The target is a type II toxin-antitoxin system mRNA interferase toxin of the RelE/StbE family, from Thermodesulfobacteriota.

Target sequence: MAWKVEFSNVAERQIHKLDRHVQQRIIDWLSDRIEGCKDPRHFGEPLKGGKAGFWRYRIGNYRILCELQDDRLVVLALNVGHRREIYSRKR

Starting binder sequence: MSEYDDENVIYAANAFSFDPETAEEARIFLAAIEFVEREAAELAREGIRGGTRTREMEAEGRRVRITLFYDEEDGKLVLRRMVMEIQ

This is the structural model for those sequences.
């Protein structure tokens, strides 16, 4: 049984707006560690209050929010964010 | 099958920049995104090309206020930012 990575429309748009080298780094990380893996929970960490359904991976200064869909063996990337940006995003 | 994607809608890179800390917040965020993408597609089809709109929805038993900042670019409806407040 092997897991695969999928991207939501939001995550896809977010990744496409990043510098090409950052895009490649994120895609390569997911391909190397998550695509085809037996256990996507081996890396990253769960969100609070969830029973291992929502997961977050760290890749450099970026964090990827994912939903782990056990019935489909899919890691669905939902949102890509840079390190927390308090106050600087008020604009 | 008709998707909520519309060729006349653009989403700015940081339009959906909420970073949930809990599973509840993640589910609310996903519900909000779906709601907003559906609304934006409808607005674009109606020919609307800007403005600020406030919406309320319910998710996870919580009231959620959503403020949407729309612009126009190259004849398309642009969502610049969604501001989400969980009540």
């Amino acid at each position: 049984m092997a897991w695969k990575v999928e991207f939501s429309n939001v995550a896809e748009r977010q990744i496409h707006k990043l510098d090409r080298h950052v895009q490649q780094r994120i895609i390569d990380w997911l391909s190397d560690r998550i695509e085809g893996c037996k256990d996507p929970r081996h890396f990253g960490e769960p969100l609070k209050g969830g029973k291992a359904g929502f997961w977050r991976y760290r890749i450099g200064n970026y964090r990827i929010l994912c939903e782990l869909q056990d019935d489909r063996l899919v890691v669905l990337a939902l949102n890509v964010g840079h390190r927390r940006e308090i106050y600087s995003r008020k604009r | 099958m008709s998707e909520y994607d519309d060729e006349n809608v653009i989403y700015a890179a940081n339009a959906f920049s909420f970073d949930p800390e809990t599973a509840e917040e993640a589910r609310i965020f996903l519900a909000a995104i779906e709601f907003v993408e559906r609304e934006a597609a409808e607005l674009a089809r109606e020919g609307i090309r800007g403005g600020t709109r406030t919406r309320e929805m319910e998710a996870e038993g919580r009231r959620v206020r959503i403020t949407l900042f729309y612009d126009e670019e190259d004849g398309k409806l642009v969502l610049r930012r969604m501001v989400m407040e969980i009540q």

All structures and binding effects described here were computed, and none was measured.

## Variant 1: Y11W

Variant Y11W, assessed against the target, showed essentially no change in predicted affinity. In the binder's first strand, Y11 lay against R13 of a target helix, whereas the tryptophan lay against K17. Aromatic rings pair well with long, positively charged side chains, so one contact may simply have replaced a comparable one. The starting binder remained the working design.

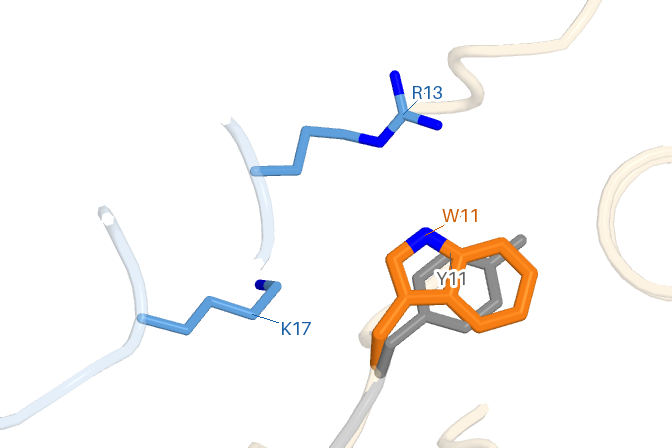
Y11W near target R13 and K17, with the old binder laid onto the new pose, the old side chain gray, the new one orange and target residues blue. Here and below, any dashes link polar atoms that lie close in one sampled model; some don't hold up in repeat predictions, and the text doesn't count them.

## Variant 2: F16V+S17W+A26V+I33F

With F16V+S17W+A26V+I33F, predicted binding suffered badly, and no reliable bound structure emerged. In the binder's loop, F16 had rested on target V10, while S17 had no stable partner. In its first helix, A26 had met target F54, and I33 had met V10. Lost packing or crowding by larger side chains could be responsible, but no single edit could be blamed. The set was dropped.

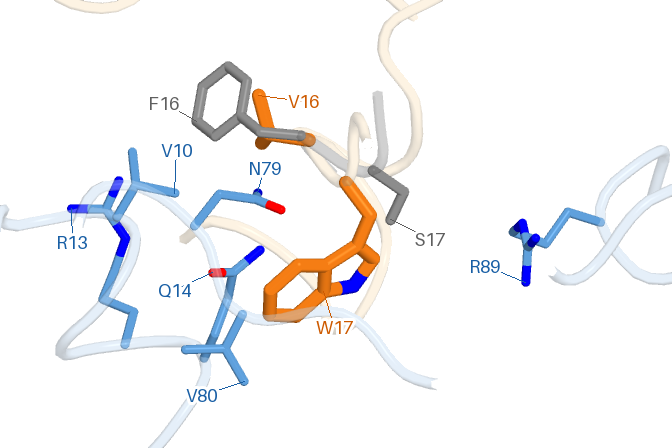
S17W and F16V laid onto the earlier design's pose, with target V10, R13, Q14, N79, V80 and R89.

## Variant 3: A23Q

What A23Q did to predicted binding, relative to the working design, was improve it. At the start of the binder's first helix, A23 had touched target F54 and formed a backbone-to-backbone hydrogen bond with K48. Glutamine kept both, added hydrogen bonds to the backbone of target L47, G53 and F54, and nestled against L47, G49, K51 and A52.

A glycine-rich loop leaves its backbone accessible, and a long side chain ending in an amide seemed well suited to reach it. Elsewhere, binder D5 gained a salt bridge to target R13. This variant became the working design.

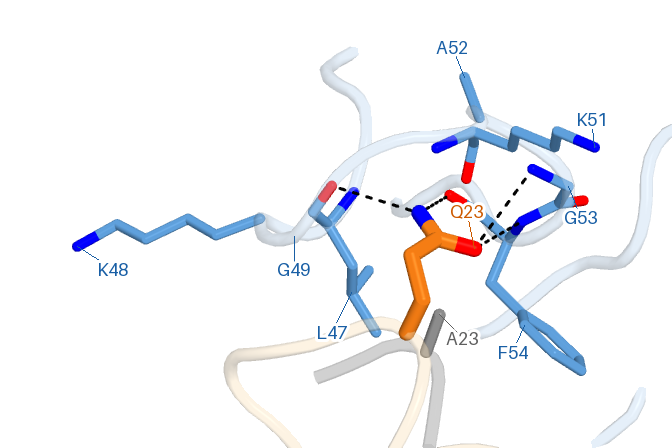
A23Q with target L47, K48, G49, K51, A52, G53 and F54.

## Variant 4: F16Q+P20S+I33V+V83F

It would seem that F16Q+P20S+I33V+V83F left predicted affinity about where it was. Binder F16 had only grazed target Q14 and N79 in the working design, whereas Q16 hydrogen-bonded to R13 and, through its backbone, to Q14 and N79. V33 packed against target V10, and position 83 stayed out of contact.

Against this, S20 gave up the proline's packing on target L47 and L65 and its backbone hydrogen bond to R56. Neighbouring binder D19 lost its salt bridges to target R56 and R63. Gains and losses may have cancelled, and the edits were not kept.

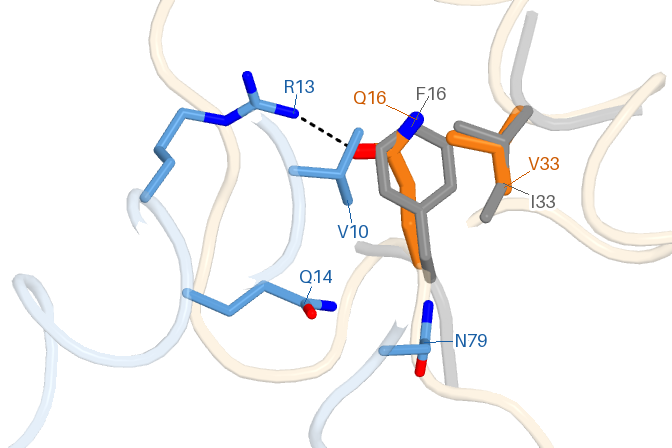
F16Q and I33V with target V10, R13, Q14 and N79.

## Variant 5: I33E

Applied to this binder, I33E was predicted to be detrimental to binding. The isoleucine, in the first helix, had lightly brushed target V10 and N79. Glutamate formed a hydrogen bond to N79, but the salt bridge between binder D5 and target R13 disappeared. The new bond may not have repaid that loss or the cost of bringing a charge to a partly nonpolar surface. The working design kept I33.

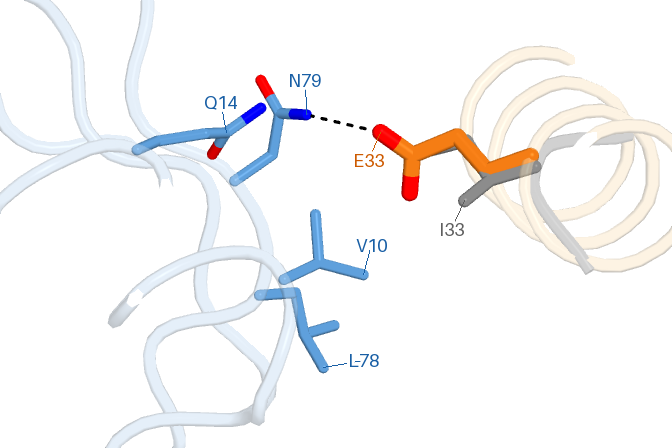
I33E with target V10, Q14, L78 and N79.

## Variant 6: F18Y

Relative to the working design, F18Y did not appreciably alter the modelled association. Binder loop residue F18 had made only glancing contact with target N79, while the tyrosine lay against R89 near the target's C-terminus. Binder A13 and F16 also settled against target K17 and V10. The added hydroxyl appeared to be tolerated without offering an advantage, and the edit was set aside.

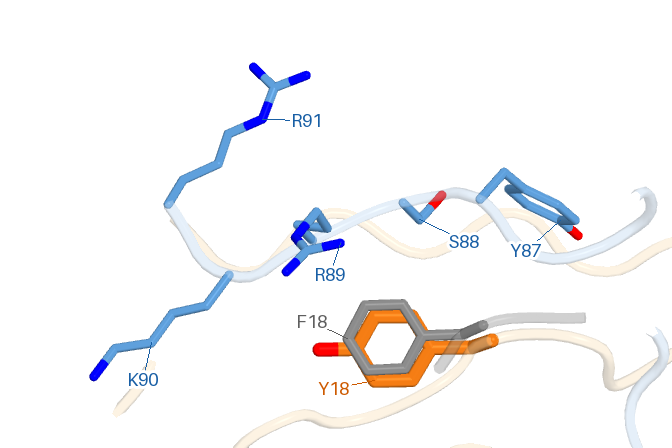
F18Y with target Y87, S88, R89, K90 and R91.

## Variant 7: E85N

Variant E85N gave no real change in computed affinity. Position 85, in the binder's fourth strand, had no lasting contact with the target as either glutamate or asparagine, so its charge probably mattered little. Binder A13 and F16 again settled against target K17 and V10, without evident benefit. The edit was not carried forward.

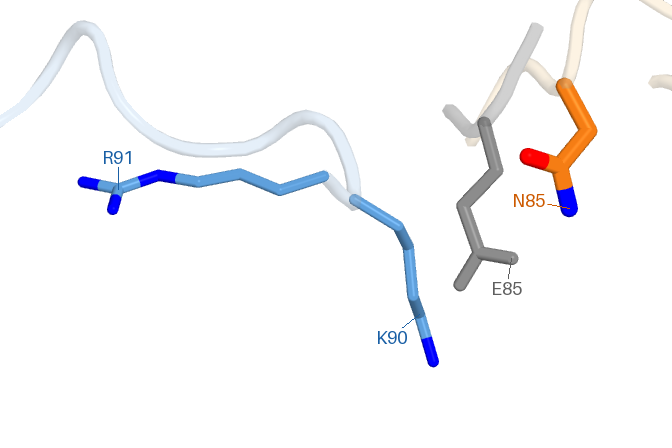
Binder edit E85N with target K90 and R91.

## Variant 8: Q23V

With Q23V, predicted binding suffered. Valine retained the backbone hydrogen bond with target K48 and packed against G49, G50 and F54, but the glutamine's hydrogen bonds to the backbone of L47, G53 and F54 were gone. Since both alanine and valine fared worse than glutamine, this site appeared to reward reach and polar bonding over compact hydrophobic packing. Q23 stayed.

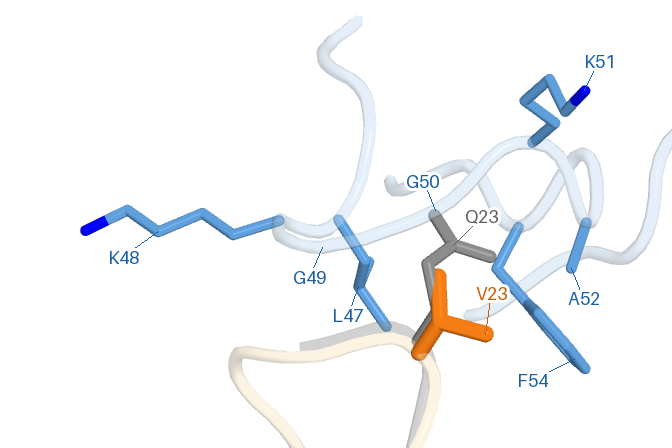
Q23V with target L47, K48, G49, G50, K51, A52 and F54.

## Variant 9: Y11G

The effect of Y11G on modelled binding was to reduce it. Glycine removed the ring that had lain against target R13. Binder Y4 packed on that arginine instead, but binder D5 lost its salt bridge to it. Given that tryptophan had been tolerated, position 11 seemed to need a substantial side chain, although glycine may also have loosened the strand. The working design kept Y11.

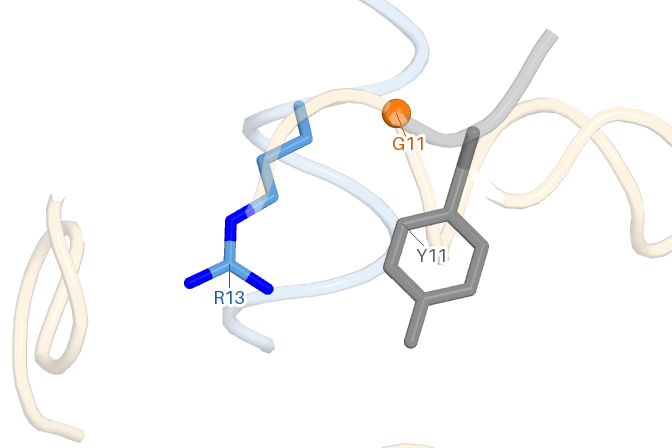
Y11G with target R13.

## Variant 10: V83Q

V83Q appeared to leave predicted affinity much as it was. Neither valine nor glutamine at this position in the binder's fourth strand engaged the target consistently. Changing the polarity of a side chain with no partner would be expected to do little, provided the fold tolerates it. The edit was not adopted.

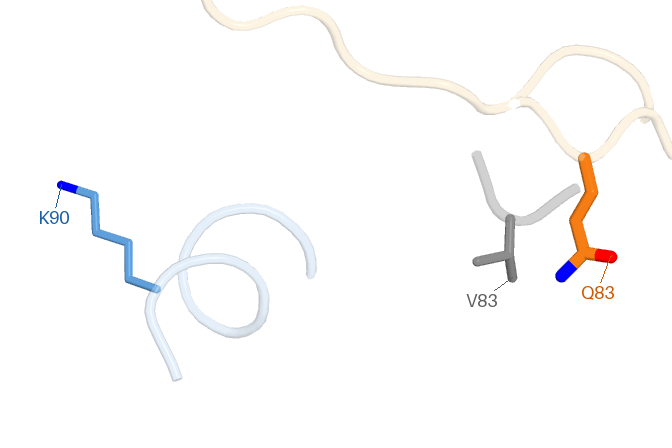
V83Q with target K90.

## Variant 11: A13L+S17N+F29Y+M84E

In this binder, A13L+S17N+F29Y+M84E was predicted to be severely detrimental to binding, and the complex could not be modelled with confidence. In the binder's loop, A13 had skimmed target K17, and S17 had skimmed target E85 and I86. Helical F29 had packed against target L65 and N79, while M84 had no regular partner. Extra bulk at the interface or a new charge disturbing the binder's fold were both possible causes, which this variant could not separate. All four edits were discarded.

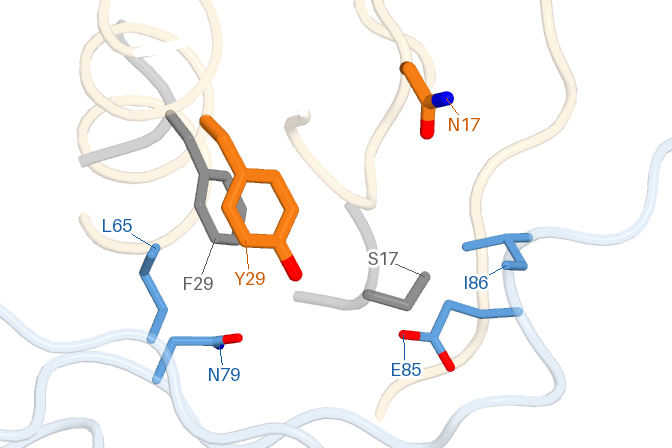
F29Y and S17N with target L65, N79, E85 and I86.

## Variant 12: A12E+N14D+F18Y+I33E

Relative to the working design, A12E+N14D+F18Y+I33E strengthened the predicted association. The clearest change was in the binder's loop, where N14 had lain against target E85 and D14 now formed a salt bridge with target K17. E12 found no partner, Y18 only grazed target N79, and E33 only grazed V10 and N79. Binder F29 lost its packing on target L65.

On their own, F18Y had been neutral and I33E unfavorable. That made the new charge pair a plausible source of the gain, though the edits were not separated here. All four entered the working design.

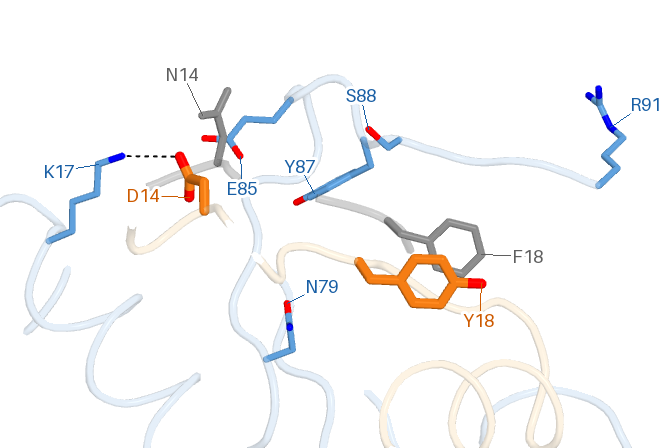
F18Y and N14D with target K17, N79, E85, Y87, S88 and R91.

## Variant 13: F29A

Variant F29A showed a gain in predicted affinity. By this stage, the phenylalanine in the binder's first helix made only marginal contact with target N79. Alanine made no steady contact, while binder E33, one turn along, now packed against target V10. Removing an underused ring may have let neighbouring residues seat better, and alanine suits a helix, but the contacts alone did not fully explain the gain. The edit was carried forward.

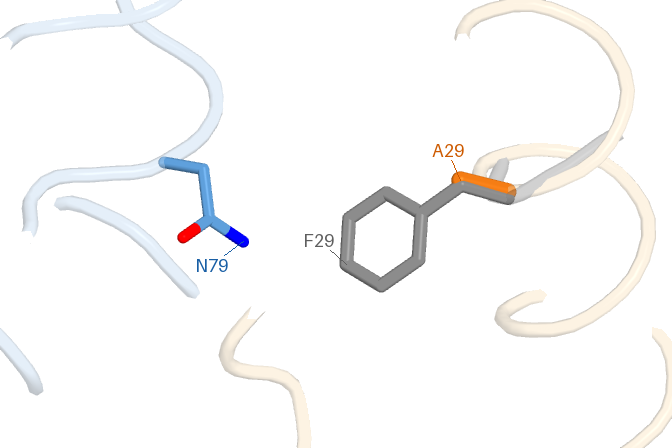
F29A with target N79.

## Variant 14: L30N

As for L30N, computed binding suffered. From the binder's first helix, L30 had packed against F54 and L78 in the target's strands, and asparagine scarcely reached either. A shorter, polar side chain was presumably a poor match for this hydrophobic patch, which offered an amide little in return for shedding its water. L30 was retained.

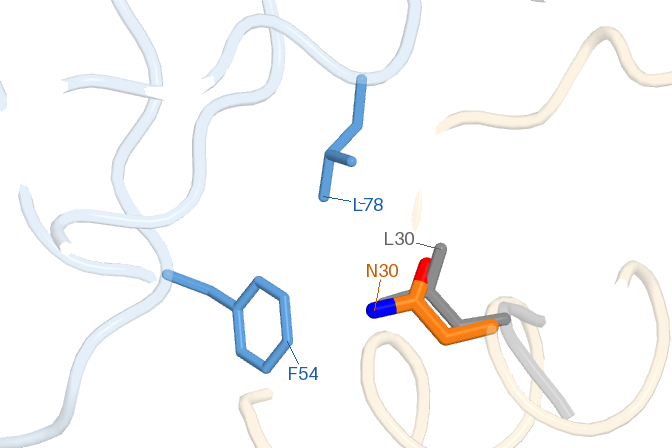
L30N with target F54 and L78.

## Variant 15: D14A

What D14A did to predicted binding was reduce it sharply. Alanine lost the salt bridge to target K17 and made no stable contact in its place. Farther along the binder's loop, Y18 lost its backbone hydrogen bond to target N79. This single edit showed the importance of the aspartate in the model, and suggested that its charge pair also helped hold the loop in position. D14 stayed.

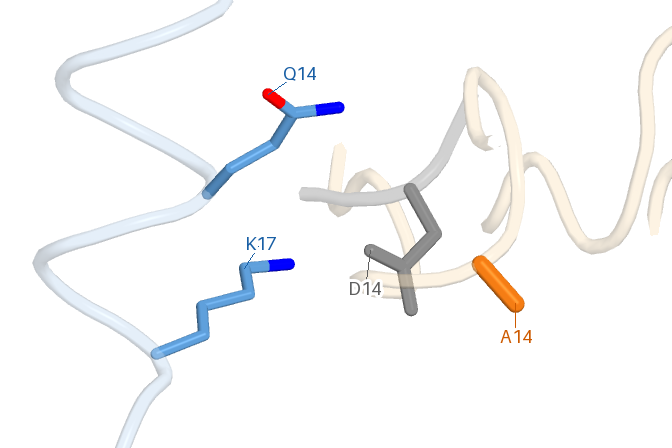
D14A with target Q14 and K17.

## Variant 16: Y18N

It would seem that Y18N left predicted affinity far lower, with no dependable bound arrangement. In the working design, binder Y18 had come to pack against target L65 and N79, with its backbone hydrogen-bonded to N79. Asparagine could in principle make the same backbone bond, but lacks the broad ring. Since phenylalanine and tyrosine had performed alike earlier, the ring probably mattered more than the hydroxyl. The edit was rejected.

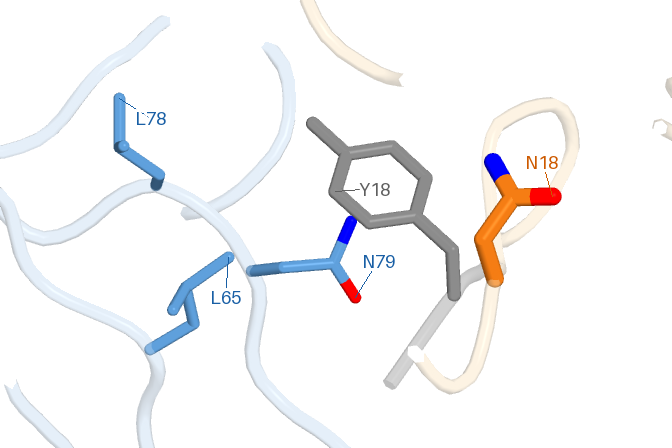
Y18N laid onto the earlier design's pose, with target L65, L78 and N79.

## The resulting binder and the target's preferences

The best design overall was variant 13, which carried A12E+N14D+F18Y+A23Q+F29A+I33E. It was predicted to bind far better than the starting binder, with a confidently modelled interface.

Final binder sequence: MSEYDDENVIYEADAFSYDPETQEEARIALAAEEFVEREAAELAREGIRGGTRTREMEAEGRRVRITLFYDEEDGKLVLRRMVMEIQ

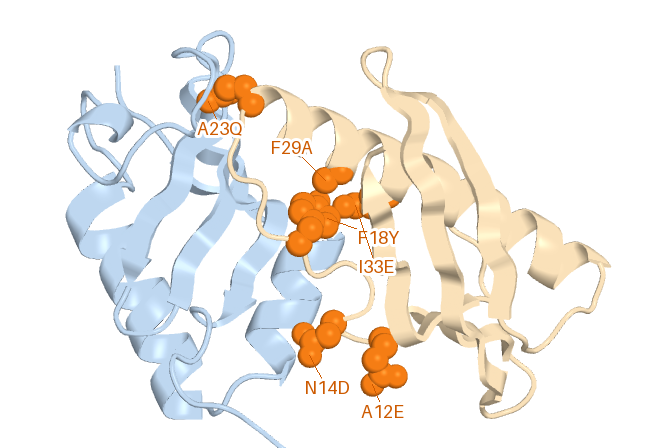
The whole final complex, with the target pale blue, the binder pale orange and the side chains that differ from the start shown as orange spheres.

The predictions favored a binder that matched each part of the site with its own chemistry. Along the target's basic helix, they favored an aromatic residue at binder position 11, beside R13, and aspartate at 14, paired with K17. On the target's strands, they favored an aromatic ring at binder position 18, against L65 and N79, and leucine at 30, against F54 and L78. At the target's glycine-rich loop, they favored glutamine at binder position 23, bonding to exposed backbone.

Other binder residues supported the modelled interface, though none of these was tested alone. F16 rested on target V10, D19 paired with R56 and R63, P20 packed against L47 and L65, E21 and T22 met K48, and A26 and R27 lay against F54.

Once its ring had little to touch, binder position 29 did better as alanine, while the edits at 83 and 85 made little difference. Glutamate at 33 was unfavorable alone and entered only alongside other edits, so it could not be counted a preference. Above all, the predictions argued against stripping the side chain from binder position 11, removing the acid at 14, putting a short nonpolar residue at 23, or placing a small polar one at 18 or 30.